How does a protein grip a surface where charged and greasy groups sit side by side? This site on a DUF7768 domain-containing protein from unclassified Caudoviricetes mixes acidic loops, basic helical residues and exposed hydrocarbon. A binder has to cover the nonpolar parts while compensating any polar groups it pulls away from water. The candidate here is a 123-residue nanobody.

Target sequence: MKLVIIESPFAASETHTVEQHIEYARQCMRDSLMRGESPYASHLLYTQEGILDDLSPSERKMGIEAGFKWRDVSELTVFYVDHGYSSGMQLGLQDCINKRKPYEIRKILGE

Starting nanobody: EVQLVESGGGLVKPGGSLRLSCAASGRTLSEDVTAWFRQAPGKEREFVSAISYLDRTKYADSVKGRFTISRDNAKNSLYLQMNSLRAEDTAVYYCAAVDPISRSPDLGDADYWGQGTLVTVSS

Numbering runs sequentially along each chain and follows no antibody scheme. Each mutant is built on the template, meaning the best design so far. All structures and binding effects are computed estimates that await experimental testing.

Q: In the binder's CDR2, Ser52 hydrogen-bonds to target Asp54 and rests against it and Leu55. Would Ser52Arg disrupt binding?

A: Yes, predicted binding is badly disrupted, and the change is discarded. No reliable bound arrangement emerges, but arginine is plausibly too long for the space serine occupies, even with an acid nearby.

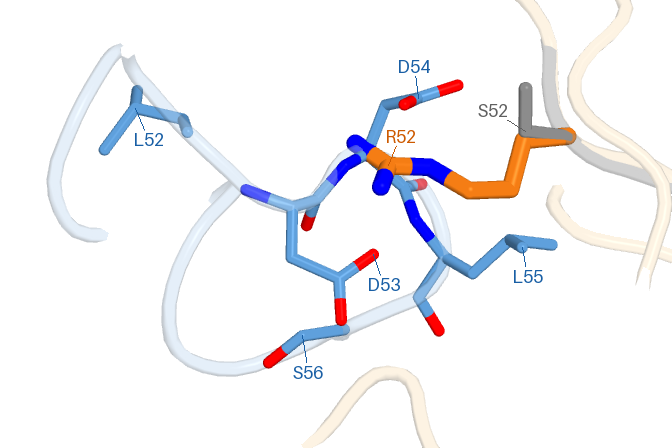
Ser52Arg overlaid on the template's pose near target Asp54 and Leu55, with the old side chain gray, the new one orange and target residues blue. Dashes in these pictures mark polar contacts in a single prediction; the description keeps to bonds found in a majority of the models.

Q: Val98 and Leu107, in CDR3, both lean on target Pro57. Is Val98Asp/Leu107Gly predicted to bind more strongly?

A: No, it appears to bind more weakly, so the template stays. Asp98 still meets the proline, but Gly107 makes no lasting contact, and binder Arg56 loses its salt bridge to target Glu49. Together, the changes probably strip useful nonpolar cover from the proline ring.

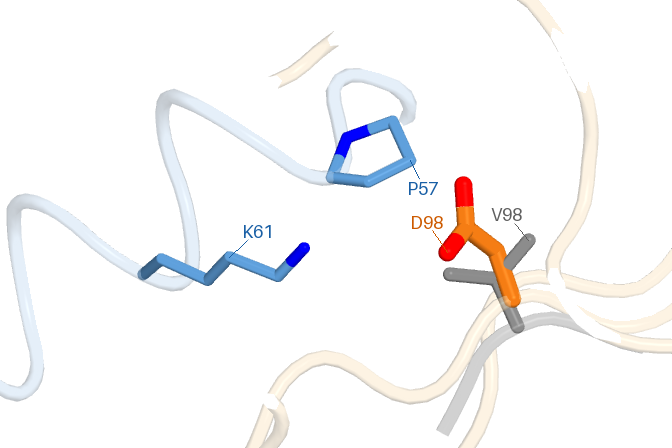
Val98Asp beside target Pro57 and Lys61.

Q: Binder Ser52 bonds to target Asp54, while binder Leu54 nestles against target Phe10, Thr47 and Asp54. Is Ser52Tyr/Leu54Asn positive, negative or null for affinity?

A: Strongly negative in the prediction, and neither change is kept. The complex cannot be placed with confidence. Crowding by tyrosine or a polar amide beside the phenyl ring could each be responsible.

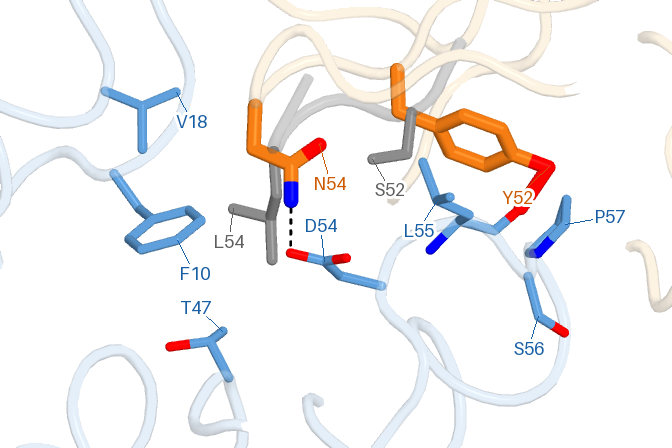
Ser52Tyr/Leu54Asn with target Phe10, Thr47, Asp54 and Leu55.

Q: Ser104 in CDR3 only grazes target Pro57. Does binding drop with Ser104Leu?

A: Yes, computed binding drops, and serine stays. Leucine merely brushes target Pro57 and Ser58. The contacts offer little explanation, though a large hydrophobic group left mostly exposed may be a liability.

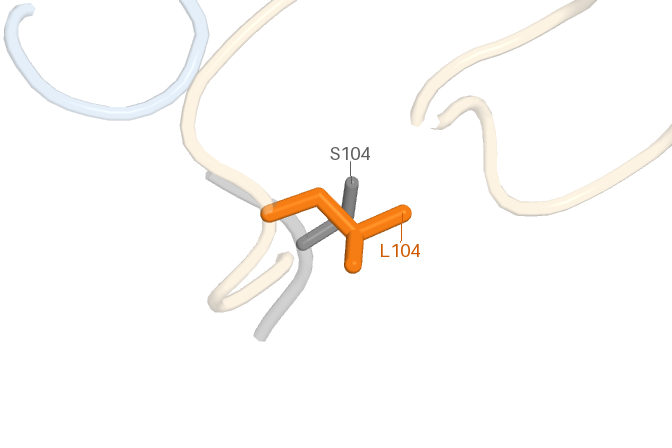
Ser104Leu, with no target residue close enough to draw.

Q: Glu31 in CDR1 touches target Ala11, hydrogen-bonds to Ser87 and bonds through its own backbone to Arg60. Binder Ser52 holds target Asp54. Which binds more strongly, Glu31Gln/Ser52Trp or the template?

A: The template, by a wide predicted margin, so it stays. The mutant has no dependable docking geometry. Tryptophan's bulk fits the pattern at position 52, although removing the glutamate's charge may also matter.

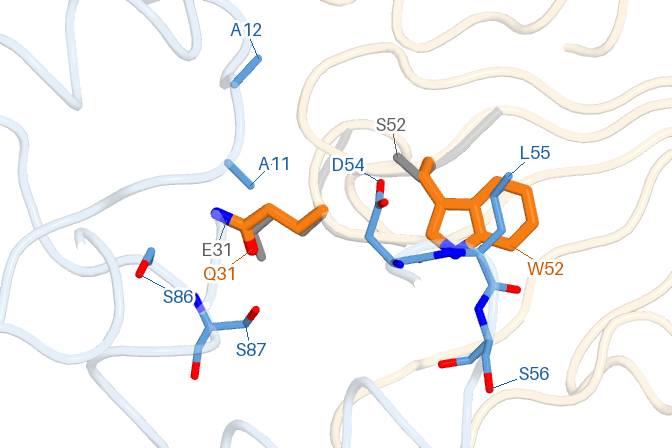
Glu31Gln/Ser52Trp overlaid on the template's pose near target Ala11, Asp54, Leu55 and Ser87.

Q: In CDR2, Ile51 skims target Leu55, and binder Leu54 lies against target Phe10, Thr47 and Asp54. Does Ile51Leu/Leu54Ile sacrifice binding strength?

A: No, modelled strength is about the same, and the template is unchanged. Both residues keep their partners, and binder Arg56 adds a hydrogen bond to the target's Thr47 backbone. Shape seems negotiable here when size and hydrophobicity are conserved.

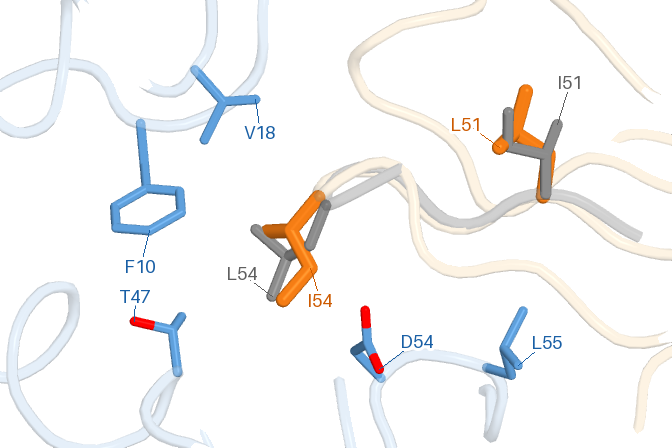
Ile51Leu/Leu54Ile among target Phe10, Thr47, Asp54 and Leu55.

Q: Tyr53 in CDR2 contacts target Ala11, Asp54 and Arg60, while Asp106 in CDR3 just reaches Pro57. Would Tyr53Asp/Asp106Val disrupt binding?

A: Yes, severely, according to the prediction, and the pair is dropped. Binder Asp53 forms a salt bridge with target Arg60 but sits close to the target's negative Asp54, and binder Glu31 loses its backbone bond to Arg60. Repulsion and lost aromatic packing probably outweigh the new bridge, though valine's share is unknown.

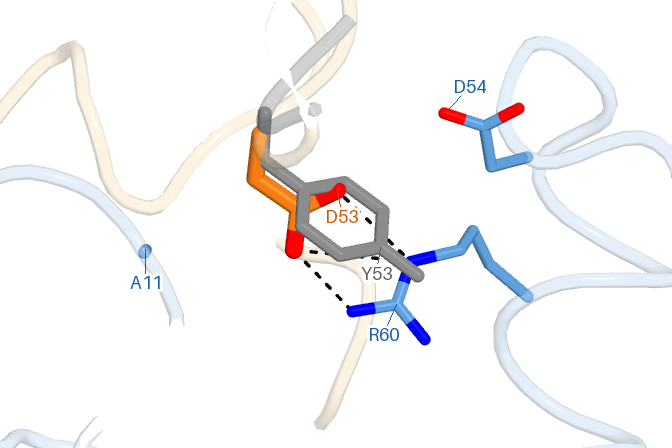
Tyr53Asp with target Ala11, Asp54 and Arg60.

Q: Ser30 in CDR1 sits against target Ala12 and hydrogen-bonds to its backbone. Is Ser30Tyr predicted to bind more strongly?

A: No, it appears weaker and is set aside. The ring covers target Ala12 and Ser13, but the serine's hydrogen bond disappears. That loss apparently outweighs both the broader contact and a new bond from binder Arg56 to the target's Thr47 backbone.

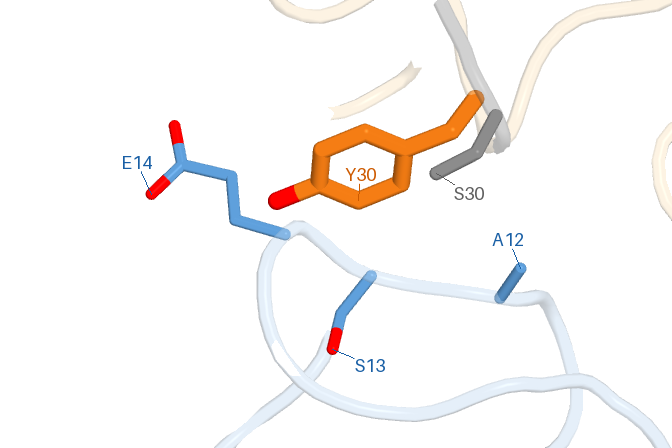
Ser30Tyr beside target Ala12, Ser13 and Glu14.

Q: Ser30Phe replaces the same serine at target Ala12, this time with a ring lacking a hydroxyl. Is it positive, negative or null for affinity?

A: Negative, as computed, so serine remains. Phenylalanine spreads across target Ala12, Ser13 and Glu14, and binder Arg56 again bonds to target Thr47. Both rings forfeit the bond to Ala12, suggesting that a well-placed hydroxyl is worth more here than surface coverage.

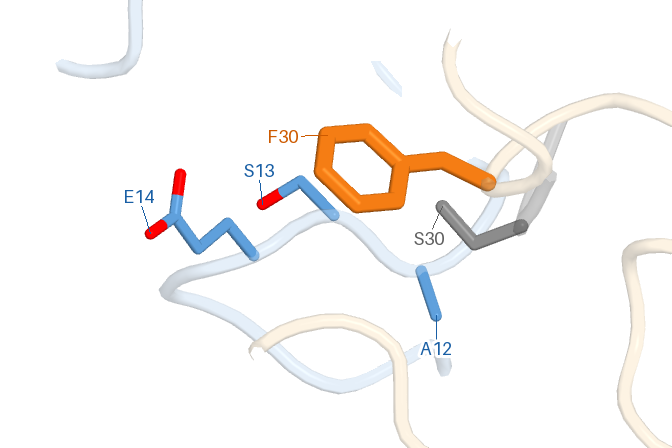
Ser30Phe beside target Ala12, Ser13 and Glu14.

Q: Arg56 in CDR2 forms salt bridges with target Glu49 and Asp54, and Pro100 in CDR3 rests on target Arg60. Does binding drop with Arg56Tyr/Pro100Leu?

A: Yes, it is predicted to drop steeply, and the template stands. No trustworthy complex is available to inspect. Losing the positive charge is a likely cause, but replacing the rigid proline could contribute.

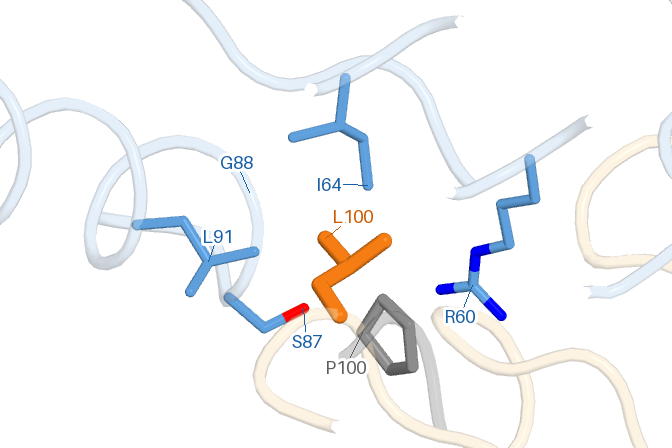
Pro100Leu near target Arg60, Ile64, Ser87 and Leu91.

Q: In CDR3, Ser102 and Asp106 make glancing contact with target Lys61 and Pro57, respectively. Which binds more strongly, Ser102Asp/Asp106Phe or the template?

A: The template is expected to bind far more strongly and is retained. The mutant's placement is uncertain, and such faint original contacts do not explain the loss. An altered loop shape is one possibility.

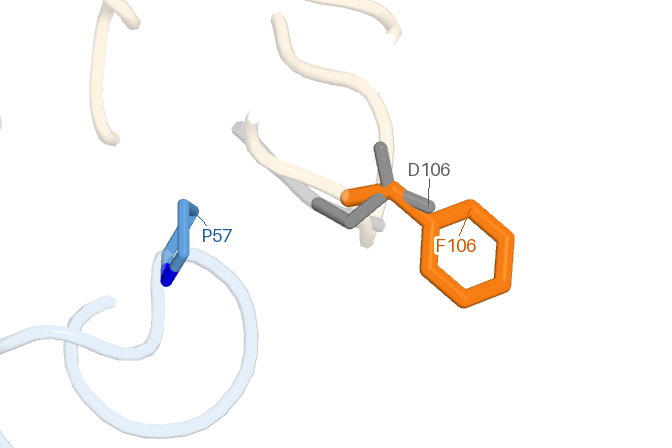
Asp106Phe beside target Pro57.

Q: Binder Ser104 and Asp106 both sit at the fringe of target Pro57. Does Ser104Ala/Asp106Thr sacrifice binding strength?

A: No, predicted strength improves, and this mutant becomes the template. Both residues still only brush Pro57, with Ala104 also grazing target Ser58, but binder Ile101 now meets target Ile64. The benefit may be indirect, through how CDR3 settles, and cannot be assigned to either change alone.

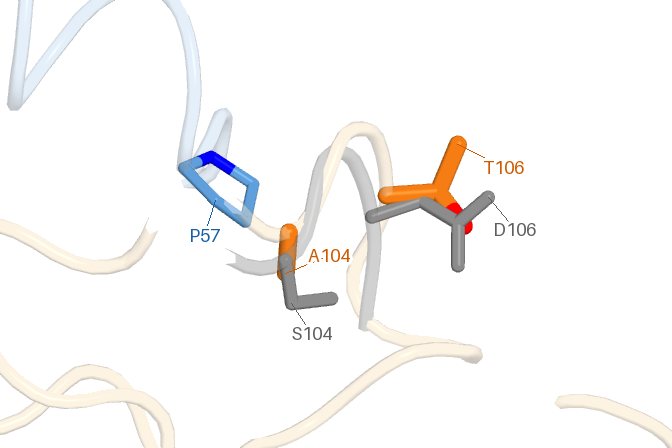
Ser104Ala/Asp106Thr beside target Pro57.

Q: In CDR2, Arg56 pairs with target Glu49 and Asp54, and Lys58 lies along target Leu55. Would Arg56Gln/Lys58Glu disrupt binding?

A: Yes, modelled binding suffers greatly, and neither change is adopted. No convincing pose results. Removing positive charges and adding a negative one probably makes CDR2 a poor match for the acidic loop opposite.

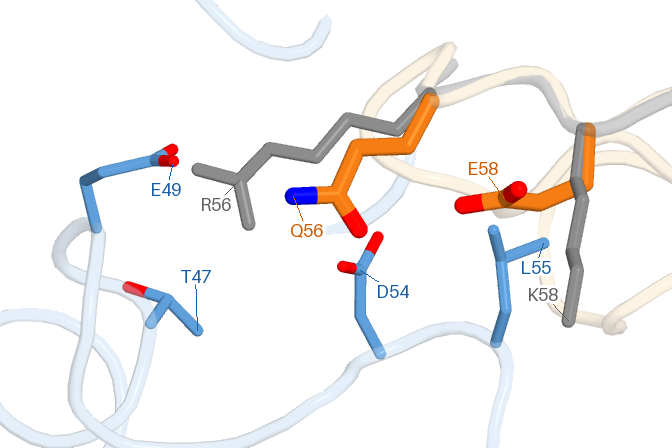
Arg56Gln/Lys58Glu overlaid on the template's pose near target Glu49, Asp54 and Leu55.

Q: Binder Val98 presses on target Pro57, while the recently added Ala104 skims Pro57 and Ser58. Is Val98Asp/Ala104Asp predicted to bind more strongly?

A: No, it appears far weaker, leaving the template as it is. The bound geometry is unresolved. Carboxylates are costly to pull out of water, and a proline ring presumably offers them little in return.

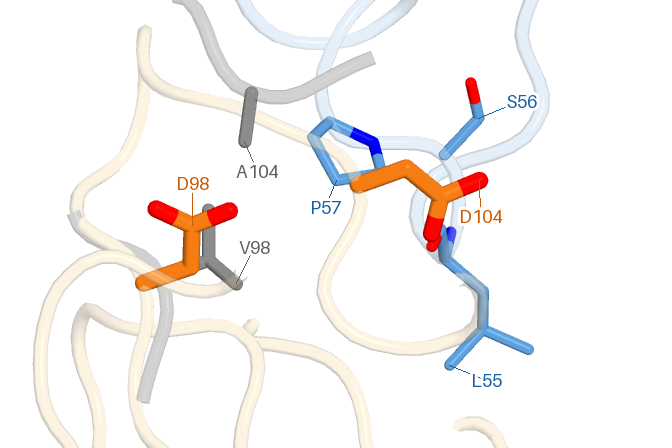
Val98Asp/Ala104Asp overlaid on the template's pose near target Leu55, Ser56 and Pro57.

Q: Binder Pro100 sits against target Arg60. Is Pro100Gln positive, negative or null for affinity?

A: Most likely null, by the prediction, so proline stays. Glutamine contacts target Arg60, Ile64 and Leu91 and hydrogen-bonds to Ser87, but binder Ile101 loses its contact with Ile64. That trade, perhaps with added loop flexibility, may cancel the gains.

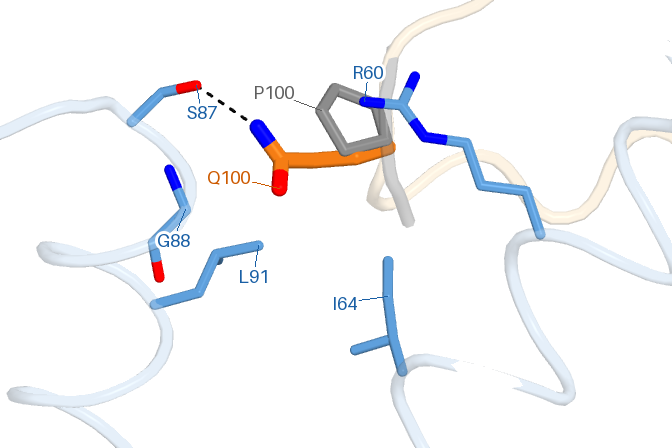
Pro100Gln among target Arg60, Ile64, Ser87 and Leu91.

Q: Val33 in CDR1 touches target Leu55. Does binding drop with Val33Ile?

A: No, computed binding climbs, and the change joins the template. Isoleucine keeps the Leu55 contact and extends to target Pro57 and Arg60. Its extra carbon probably fills a small gap while preserving valine's branched, nonpolar character.

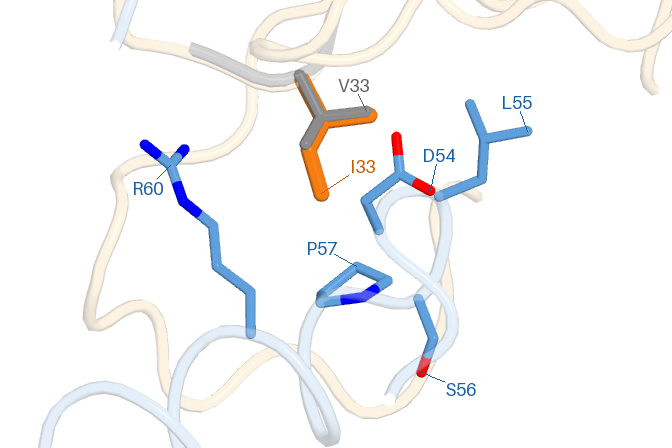
Val33Ile with target Leu55, Pro57 and Arg60.

The best design overall is Val33Ile/Ser104Ala/Asp106Thr. It is predicted to bind far better than the starting nanobody, with a confidently modelled interface.

Final sequence: EVQLVESGGGLVKPGGSLRLSCAASGRTLSEDITAWFRQAPGKEREFVSAISYLDRTKYADSVKGRFTISRDNAKNSLYLQMNSLRAEDTAVYYCAAVDPISRAPTLGDADYWGQGTLVTVSS

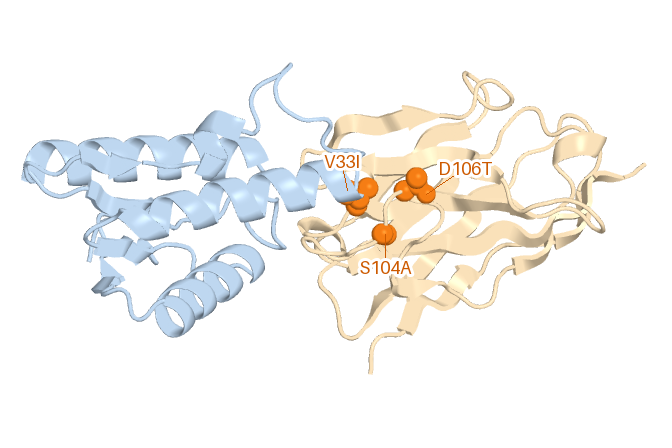
The final complex, with the target pale blue, the binder pale orange and the Val33Ile/Ser104Ala/Asp106Thr side chains as orange spheres.

For this target, the predictions favor precise polar contacts flanked by modest hydrophobic ones. On the binder, that means small hydrogen-bonding serines at 30 and 52, Glu31 engaging target Ser87 and Arg60, and a positive Arg56 facing target Glu49 and Asp54. Binder Tyr53 and a branched aliphatic residue at 54 supply packing nearby. Binder Ile33, Val98 and Leu107 surround target Pro57, while binder Ile101 covers target Ile64 and Leu91. Position 100 accepts proline or glutamine, and Ala104 with Thr106 is favored at the rim.

The predictions discourage bulk at binder position 52, aromatic rings at 30 and leucine at 104. They also argue against acids at 53 or 98 and against removing the charge at 56, though that evidence comes only from paired changes. Extra contact looks most useful when it leaves the existing hydrogen bonds and neighboring packing intact.